# Mutating an antibody Fv against a YiiX/YebB-like cysteine hydrolase

The target is a YiiX/YebB-like N1pC/P60 family cysteine hydrolase from Prevotellaceae, or possibly one domain of it: MSLSDSVAWQSGDLIFRTGTSLESRLVTEFGGNRLTHVGILVHSPGGWLVVHAATGEDEGNTDSVKCEMVRSFACGDRCKSVKVVHVSCDTAVTQRAVRFALQQIGKPFDADFDITDTTKYYCTELVWQAYRHQHVDLSHGRRHHIQLLGLKKTCILPADLLP

The starting binder is an antibody Fv: VH: EVQLVQSGAEVKKPGSSVKVSCKASGGSFRNSTISWVRQAPGQGLEWMGVILPINGDTDYAQKFQGRVTITADESTSTAYMELSSLRSEDTAVYYCARSLLENYYTYFDYWGQGTLVTVSS VL: NFMLTQPHSVSESPGKTVTISCTRSSGDIGSSDVQWYQQRPGSAPTTVIYRNNKRPSGVPDRFSGSIDSSSNSASLTISGLKTEDEADYYCQSVDDSSNNAVFGGGTKLTVL

Predicted starting complex, target first:
Amino acid sequence: MSLSDSVAWQSGDLIFRTGTSLESRLVTEFGGNRLTHVGILVHSPGGWLVVHAATGEDEGNTDSVKCEMVRSFACGDRCKSVKVVHVSCDTAVTQRAVRFALQQIGKPFDADFDITDTTKYYCTELVWQAYRHQHVDLSHGRRHHIQLLGLKKTCILPADLLP
Amino acid sequence: EVQLVQSGAEVKKPGSSVKVSCKASGGSFRNSTISWVRQAPGQGLEWMGVILPINGDTDYAQKFQGRVTITADESTSTAYMELSSLRSEDTAVYYCARSLLENYYTYFDYWGQGTLVTVSS
Amino acid sequence: NFMLTQPHSVSESPGKTVTISCTRSSGDIGSSDVQWYQQRPGSAPTTVIYRNNKRPSGVPDRFSGSIDSSSNSASLTISGLKTEDEADYYCQSVDDSSNNAVFGGGTKLTVL
């Protein structure tokens, strides 16, 4: 699978999965593809990594914040391609956001979508919190109000983290 | 003190396999990456692949895809590289090298001492 | 994968400055961080530059790194050259299309 796009990658960039999901009220279109998941890109000398809040769909056992090879992040039937988006901020800010995200590895996935609970994360929440701790609000205050299994939820969708 | 200690030199026949170990001590193993890099006599460095011991995730250079297997055992803090279908061209010193995730390290901070594998008929 | 091309050898006198180039064959040199390794004879490599221009702790400040978009290359510069700097030097980057690490061919530095 080719991982390249036309944009030079940098640590701290957002990496989105574009999937083949047929229906989801949490999904938005980007370039004709639906954005289904997001993580933070991390450079290492042995290859690019992604830190993200993963679901059991991605690996089949644990829902937690994890770090994995970018190829594994992009692998599988559910991922059509990846899209990398640069965050326009100082390099020092980006480095601190990446460090924050790496420090969350092992924390459980936030199935309640509660952005105030820092003991759990969902995919967009991890990314948003990493930058918010550096005083950068990637969402620009954007929120979505959804009904999930009869319950009202307020959440940040992957497309809410686009510029 | 962090050390990466590799298994000893090996002499192998063409067509066989070799498994080299790399034991980490004095530092974090789980929250690291372990890469394998080889160097044929008089030649440069050649990256073979990488493992994340925390979940066993790997990636391999295309040249070695299908012949190399990299594994890790967290309980012994040891990474392994197995190369199969050996040829004389596989004669090299094999190194492991680590980078640490927790402190946003973007370089190999420790290297093993190297393991000479000689493939001769 | 792209290739990283280095001169086969360079030489210079003690106290002088030497620059070792590392030219990327395709894609932008700036799309992935460049590392530099020193390998003395009979020894494992050690990192002297990471993230284009950063030094690990313990590496003297006479080692510096840079990248140049116009020539699509990275450079390792060693000022105040010492005989102990005689070694092989490798640049290294990651190909973002394959996620493979790529090493340059290496440069033998001789200090006369």
């Amino acid at each position: 699978m080719s991982l390249s796009d036309s944009v030079a990658w940098q640590s701290g960039d957002l990496i989105f999965r574009t999937g083949t999901s047929l229906e989801s009220r949490l999904v938005t279109e980007f370039g004709g593809n639906r954005l289904t998941h997001v993580g933070i890109l991390v450079h290492s000398p042995g290859g690019w990594l992604v830190v993200h809040a993963a679901t059991g769909e991605d690996e089949g056992n644990t829902d937690s914040v994890k770090c994995e090879m970018v190829r594994s992040f992009a692998c599988g039937d559910r991922c059509k391609s990846v899209k990398v988006v640069h965050v326009s901020c100082d390099t020092a800010v980006t480095q601190r956001a990446v460090r924050f995200a790496l420090q969350q590895i092992g924390k459980p996935f936030d199935a309640d979508f509660d952005i105030t609970d820092t003991t759990k994360y969902y995919c967009t929440e991890l990314v948003w919190q990493a930058y918010r701790h550096q005083h950068v609000d990637l969402s620009h205050g954007r929120r979505h109000h959804i009904q999930l299994l009869g319950l009202k939820k307020t959440c940040i969708l992957p497309a809410d983290l686009l510029p | 003190e962090v050390q990466l200690v590799q298994s000893g030199a090996e002499v192998k026949k063409p067509g066989s396999s070799v498994k080299v170990s790399c034991k980490a001590s004095g530092g974090s193993f789980r929250n690291s990456t372990i890469s394998w890099v080889r160097q044929a006599p008089g030649q440069g460095l050649e990256w073979m692949g990488v493992i994340l011991p925390i979940n066993g995730d790997t990636d391999y250079a295309q040249k070695f895809q299908g012949r190399v297997t990299i594994t890790a055992d967290e309980s012994t803090s040891t990474a392994y590289m197995e190369l199969s279908s050996l040829r004389s061209e596989d004669t090299a010193v094999y190194y492991c090298a680590r980078s640490l995730l927790e402190n946003y390290y973007t370089y190999f901070d420790y290297w093993g001492q190297g393991t000479l594998v000689t493939v001769s008929s | 994968n792209f290739m990283l091309t280095q001169p086969h050898s360079v030489s210079e006198s003690p106290g002088k400055t030497v620059t070792i180039s590392c030219t990327r064959s395709s894609g932008d040199i700036g799309s992935s961080d460049v590392q530099w390794y020193q390998q003395r004879p009979g020894s494992a490599p050690t990192t002297v530059i990471y993230r284009n221009n950063k030094r690990p702790s313990g590496v003297p400040d006479r080692f510096s790194g840079s990248i140049d978009s116009s020539s699509n290359s990275a450079s390792l510069t060693i000022s105040g050259l010492k005989t102990e700097d005689e070694a092989d030097y490798y640049c290294q980057s990651v190909d973002d299309s394959s996620n493979n690490a790529v090493f340059g061919g290496g440069t033998k530095l001789t200090v006369l």

The site centers on the target's Pro45–Gly46 turn and its flanking strands, which carry His43, Trp48 and Leu49. Alongside, a strand bearing Met69 leads into a helix bearing Arg71. VH covers Met69 and Arg71, VL covers His43 and Trp48, and both reach Pro45.

All structures and binding outcomes here come from computational prediction, not from measurement. Residues are numbered sequentially along each chain, without an antibody numbering scheme. Each design is built from, and compared with, the best so far, called the parent sequence.

## VH threonine 33 to asparagine and aspartate 59 to glutamate

VH Thr33 grazes target Leu49, while VH Asp59 lies against Met69 and forms a salt bridge with Arg71. What happens with asparagine at 33 and a longer acid at 59?

The design ranks far worse and is set aside. It has no reliable pose to inspect. Glutamate keeps the charge but may overshoot Arg71, though either mutation could be responsible.

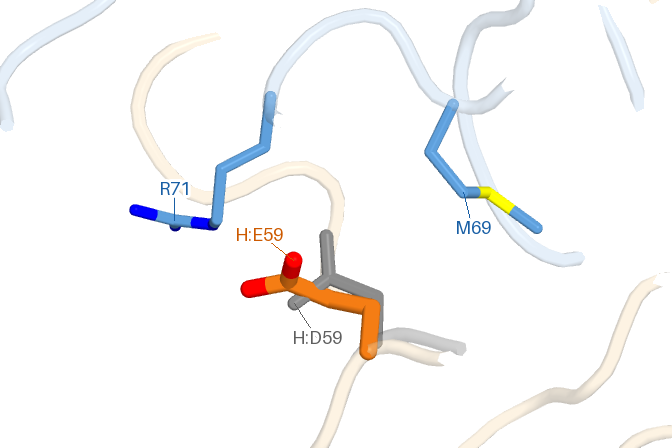
VH aspartate 59 to glutamate, overlaid on the parent pose, with the old side chain gray, the new one orange and target Met69 and Arg71 blue. In every panel, a dashed line is a polar contact in that particular model; a bond that most other predictions lack is treated as absent in the text.

## VH leucine 52 to proline and VL aspartate 33 to proline

VH Leu52 rests on target Leu49, Glu68 and Met69, and VL Asp33 meets target His43. How does proline fare at both positions?

A large predicted loss follows, with no dependable placement of the Fv. Proline restricts the backbone and removes its amide hydrogen, so either binding loop may be distorted.

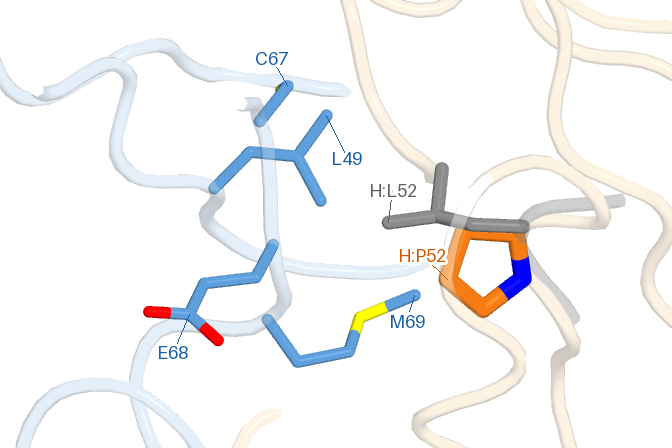
VH leucine 52 to proline, overlaid on the parent pose near target Leu49, Glu68 and Met69.

## VH aspartate 57 to threonine and VL asparagine 99 to methionine

VH Asp57 hydrogen-bonds to target Ser72 and the Met69 backbone, close to the like charge of Glu68. VL Asn99 touches target Gly47, Trp48 and Val70 and bonds to the Trp48 backbone. What do threonine and methionine do here?

Together they rank far worse, and the pose is uncertain. Both mutations replace hydrogen-bonding residues, but the pair cannot show which matters.

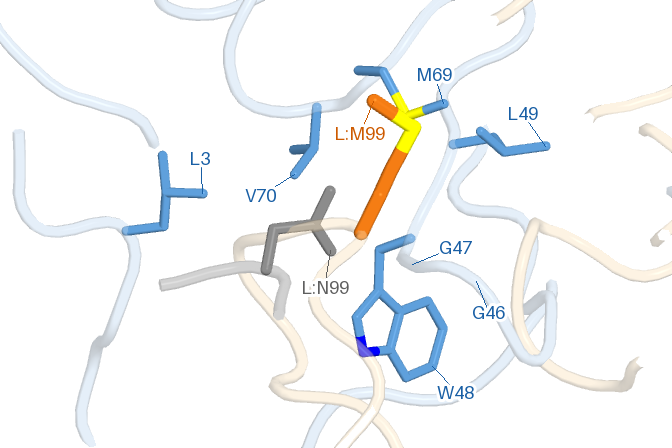
VL asparagine 99 to methionine, overlaid on the parent pose near target Gly47, Trp48 and Val70.

## VH leucine 52 to isoleucine and VL asparagine 99 to glycine

Isoleucine reshapes the VH side chain lying on target Leu49 and Met69, while glycine removes the VL side chain at target Trp48. Where does this pair rank?

It ranks far worse than the parent sequence, without a trustworthy complex. Altered branching, lost packing or a more flexible VL loop could each contribute.

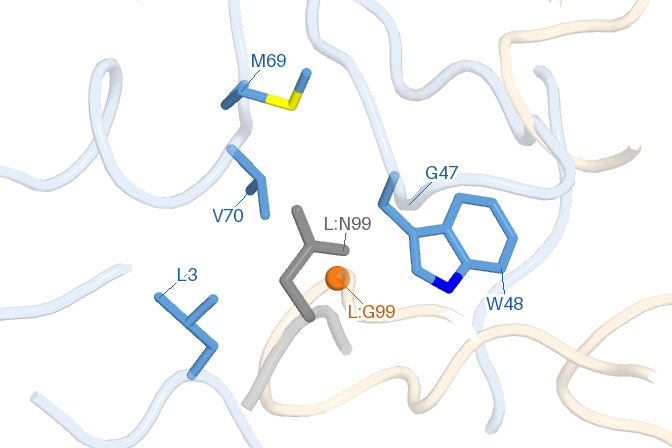
VL asparagine 99 to glycine, overlaid on the parent pose beside target Gly47, Trp48 and Val70.

## VH valine 50 to leucine and aspartate 59 to arginine

VH Val50 and Asp59 both touch target Met69, and Asp59 pairs with Arg71. What comes of enlarging the first and reversing the charge of the second?

The predicted loss is large. The Fv adopts a different pose, with Leu50 against target Pro45 and Arg59 hydrogen-bonded to that proline's backbone. Repulsion from Arg71 or crowding at Met69 may disfavor the original arrangement.

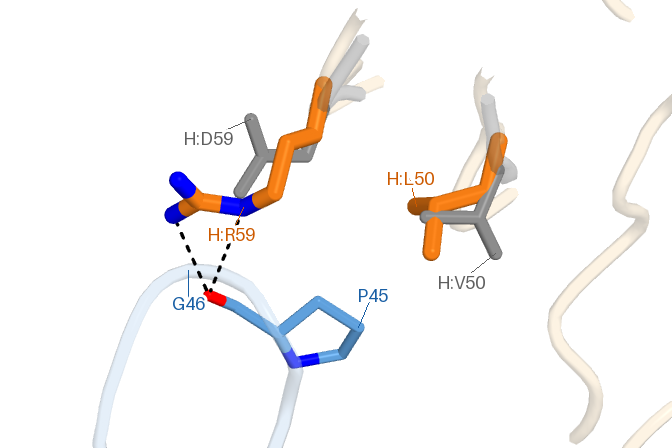
VH valine 50 to leucine and aspartate 59 to arginine near target Pro45 and Gly46, with the old binder laid onto the new pose.

## VH aspartate 57 to tyrosine and leucine 101 to histidine

VH Asp57 bonds to target Met69 and Ser72, whereas VH Leu101 only brushes target Leu49, Cys67 and Leu102. How do two aromatic replacements compare?

They rank far worse, leaving the binding geometry unresolved. Tyrosine may be too bulky for the aspartate's polar niche, although histidine could also carry a cost.

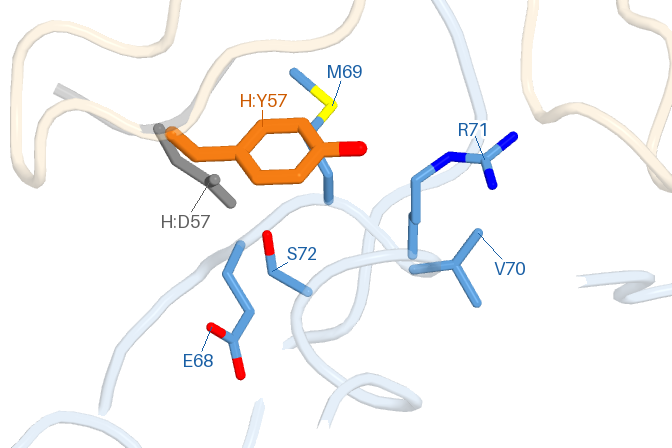
VH aspartate 57 to tyrosine, overlaid on the parent pose along target Glu68 through Ser72.

## VH leucine 52 to proline

What if proline replaces VH Leu52, over target Leu49, Glu68 and Met69, while VL stays untouched?

This mutation alone produces a large predicted loss. No convincing pose emerges, but proline plausibly gives up leucine's hydrophobic reach and strains CDR-H2.

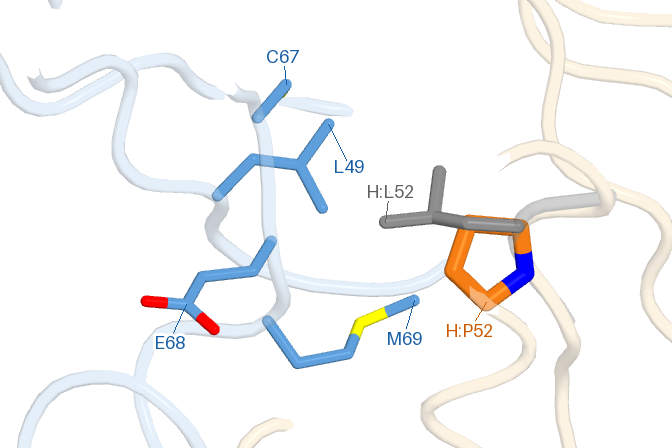
VH leucine 52 to proline, overlaid on the parent pose beside target Leu49 and Cys67 through Met69.

## VH phenylalanine 108 to leucine

VH Phe108, in CDR-H3, sits against target Pro45. What is the effect of a smaller, nonaromatic hydrophobe?

Leucine ranks far worse, and its contacts cannot be assigned with confidence. Aromatic faces pack well against proline rings, an interaction leucine probably cannot reproduce.

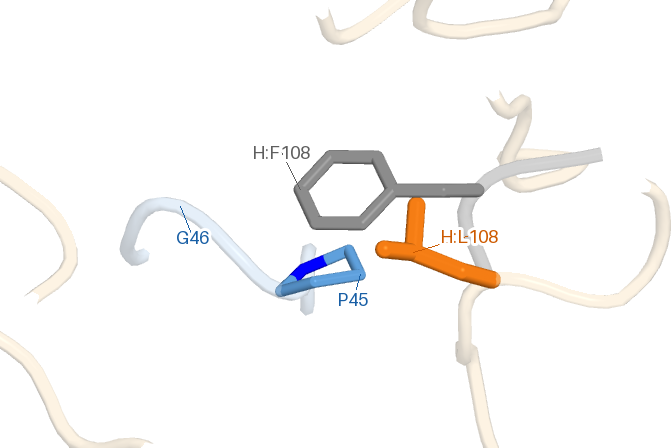
VH phenylalanine 108 to leucine, with target Pro45 and Gly46.

## VL asparagine 99 to threonine

VL Asn99, in CDR-L3, bonds to the target's Trp48 backbone and touches Gly47 and Val70. How does another small polar residue do?

The result is a large predicted loss, with no settled pose. Threonine is short and branches next to the backbone, so it may lose asparagine's contacts without reaching others.

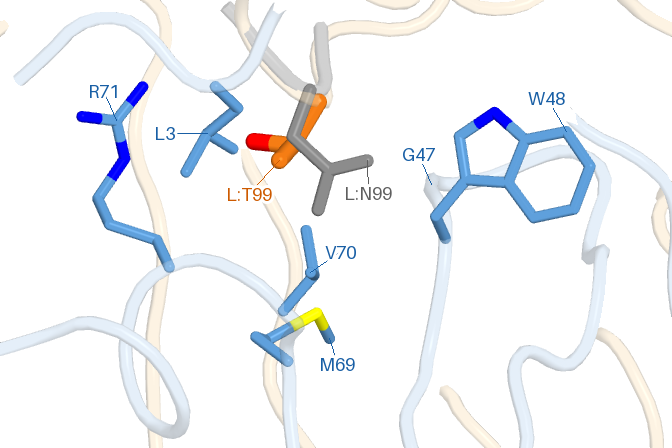
VL asparagine 99 to threonine, overlaid on the parent pose near target Gly47, Trp48 and Val70.

## VH phenylalanine 108 to tyrosine

The ring of VH Phe108 contacts target Pro45. What is the effect of adding a hydroxyl?

This design ranks better and becomes the parent sequence. Tyr108 stays against Pro45, VH framework residue Trp47 gains contact with target Gly46, and VL Val94 loses contact with target Trp48. Tyrosine likely preserves the ring packing while offering a polar group to the turn's backbone.

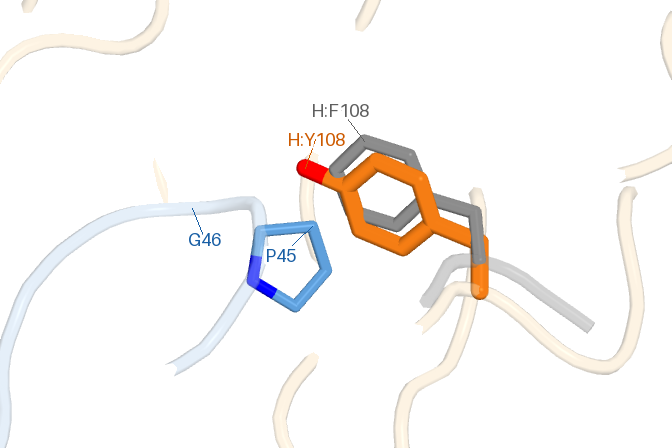
VH phenylalanine 108 to tyrosine, with target Pro45 and Gly46.

## VH tyrosine 107 to tryptophan

Neighboring VH Tyr107 makes only glancing contact with target Pro45. What does a larger ring do there?

It brings a large predicted loss, and the Fv cannot be placed reliably. So light a contact does not explain the result, though tryptophan might disturb the shape of CDR-H3.

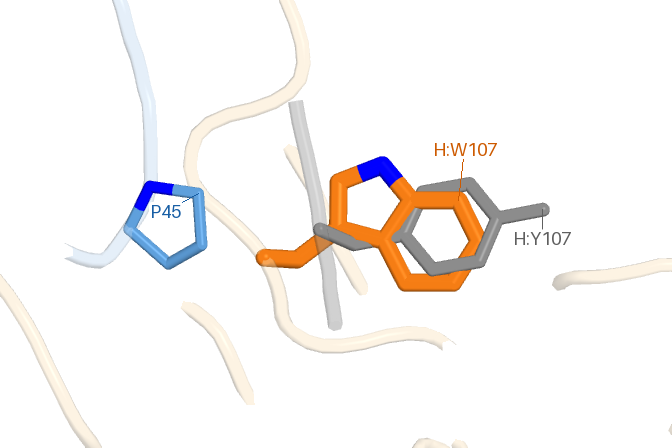
VH tyrosine 107 to tryptophan, overlaid on the parent pose beside target Pro45.

## VH asparagine 55 to leucine

VH Asn55, in CDR-H2, hydrogen-bonds to the backbone of target Cys67. How does a nonpolar residue of similar size compare?

Leucine ranks far worse and yields no credible pose. Its side chain cannot hydrogen-bond, which suggests that this edge of the site prefers a polar partner.

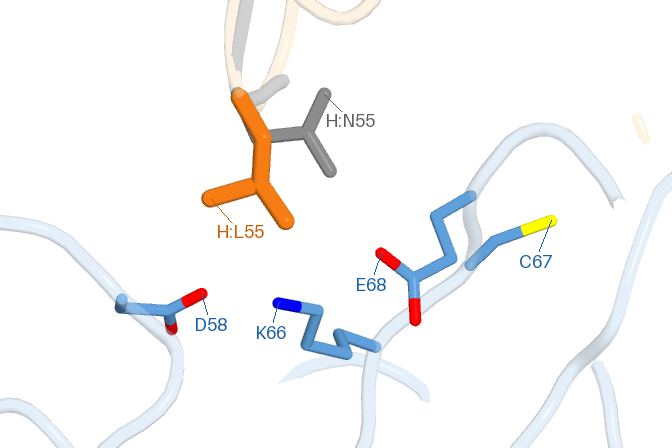
VH asparagine 55 to leucine, overlaid on the parent pose near target Lys66, Cys67 and Glu68.

## VH aspartate 59 to isoleucine and serine 99 to leucine

VH Asp59 pairs with target Arg71 and touches Met69, while VH Ser99 abuts target Pro45. What follows when both become hydrophobic?

The predicted loss is large and the pose unclear. Isoleucine cannot form the salt bridge and leucine may crowd Pro45, but their effects are not separated.

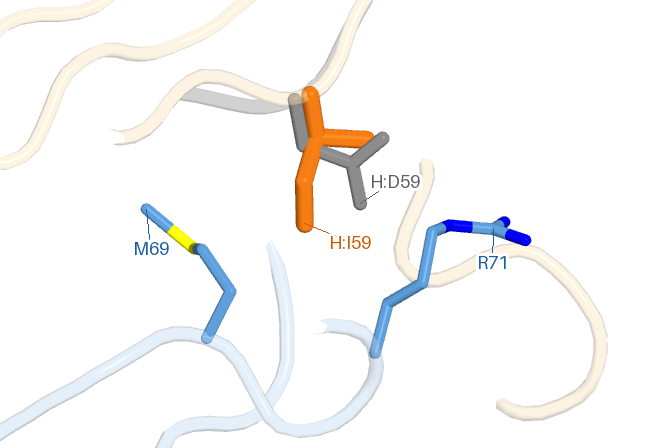
VH aspartate 59 to isoleucine, overlaid on the parent pose near target Met69 and Arg71.

## VH serine 99 to threonine and tyrosine 108 to phenylalanine

VH Ser99 and Tyr108 both lie against target Pro45. What happens when the first gains a methyl group and the second reverts to phenylalanine?

The design ranks worse, so Ser99 and Tyr108 stay. Phe108 still meets Pro45, but Thr99 only skims it. Added contacts from VL Gln92 and Val94 to Pro45, and from VH Leu52 to target Cys67, do not compensate. Undoing the tyrosine gain may explain the loss, leaving threonine's share uncertain.

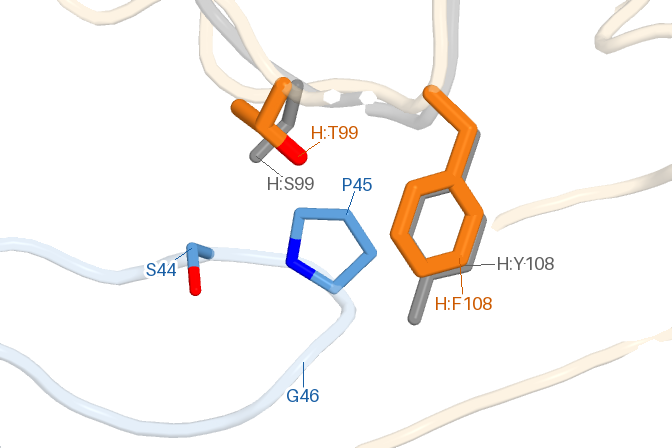
VH serine 99 to threonine and tyrosine 108 to phenylalanine, with target Ser44, Pro45 and Gly46.

## VL aspartate 33 to asparagine and asparagine 99 to methionine

VL Asp33 touches target His43, and VL Asn99 sits on target Gly47, Trp48 and Val70, bonding to the Trp48 backbone. How do a neutral amide and a flexible hydrophobe fare?

The pair gives a predicted gain, and both mutations are kept. Asn33 remains on His43. Met99 gives up the hydrogen bond and lies against target Trp9 and Val70. Elsewhere, VH Leu101 gains target Leu102 and Ile105, while VH Tyr104 trades target Gln95 for Leu102.

Methionine's reach may let hydrophobic packing replace the polar bond, although neither mutation is tested alone. Its earlier loss alongside VH Thr57 may therefore reflect that threonine, or the different parent sequence.

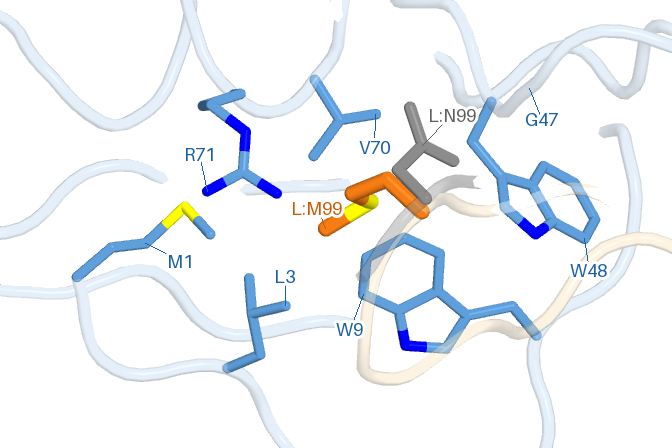
VL asparagine 99 to methionine, with target Trp9, Gly47, Trp48 and Val70.

## VH tyrosine 108 with VL asparagine 33 and methionine 99

The best design overall carries these three mutations: VH: EVQLVQSGAEVKKPGSSVKVSCKASGGSFRNSTISWVRQAPGQGLEWMGVILPINGDTDYAQKFQGRVTITADESTSTAYMELSSLRSEDTAVYYCARSLLENYYTYYDYWGQGTLVTVSS VL: NFMLTQPHSVSESPGKTVTISCTRSSGDIGSSNVQWYQQRPGSAPTTVIYRNNKRPSGVPDRFSGSIDSSSNSASLTISGLKTEDEADYYCQSVDDSSMNAVFGGGTKLTVL

It ranks far better than the starting Fv, and its modelled interface is moderately confident.

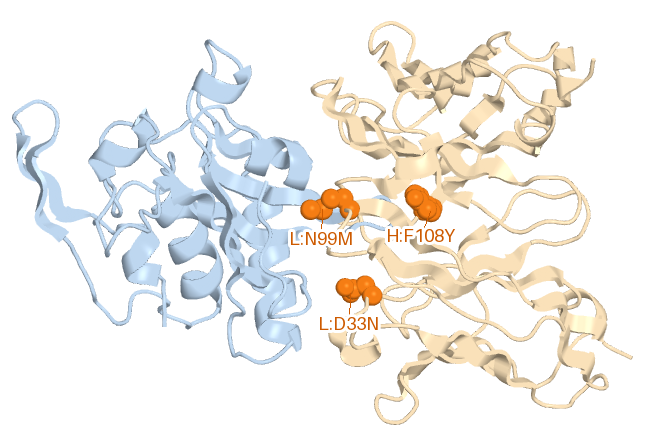
The whole final complex, with the target pale blue, the binder pale orange and side chains that differ from the start as orange spheres.

## What this target wants from a binder

At target Pro45, the predictions favor an aromatic ring at VH 108, preferably tyrosine, which also bonds to the Gly46 backbone in the final model. Small VH Ser99 and VL Gln92 and Val94 complete the contacts with this proline.

Around target Met69, they favor keeping hydrophobic VH Val50 and Leu52, with VH Asp57 supplying hydrogen bonds and VH Asp59 pairing with target Arg71. The evidence for Val50 and both aspartates comes only from paired mutations.

On VL, the preferred combination is neutral Asn33 at target His43 and long, nonpolar Met99 at target Trp9 and Val70. VH Leu101, Tyr104 and Tyr105 extend the modelled packing to target Leu102.

The predictions argue against proline at VH 52, leucine at VH 55 or 108, tryptophan at VH 107 and threonine at VL 99, each of which causes a large predicted loss on its own.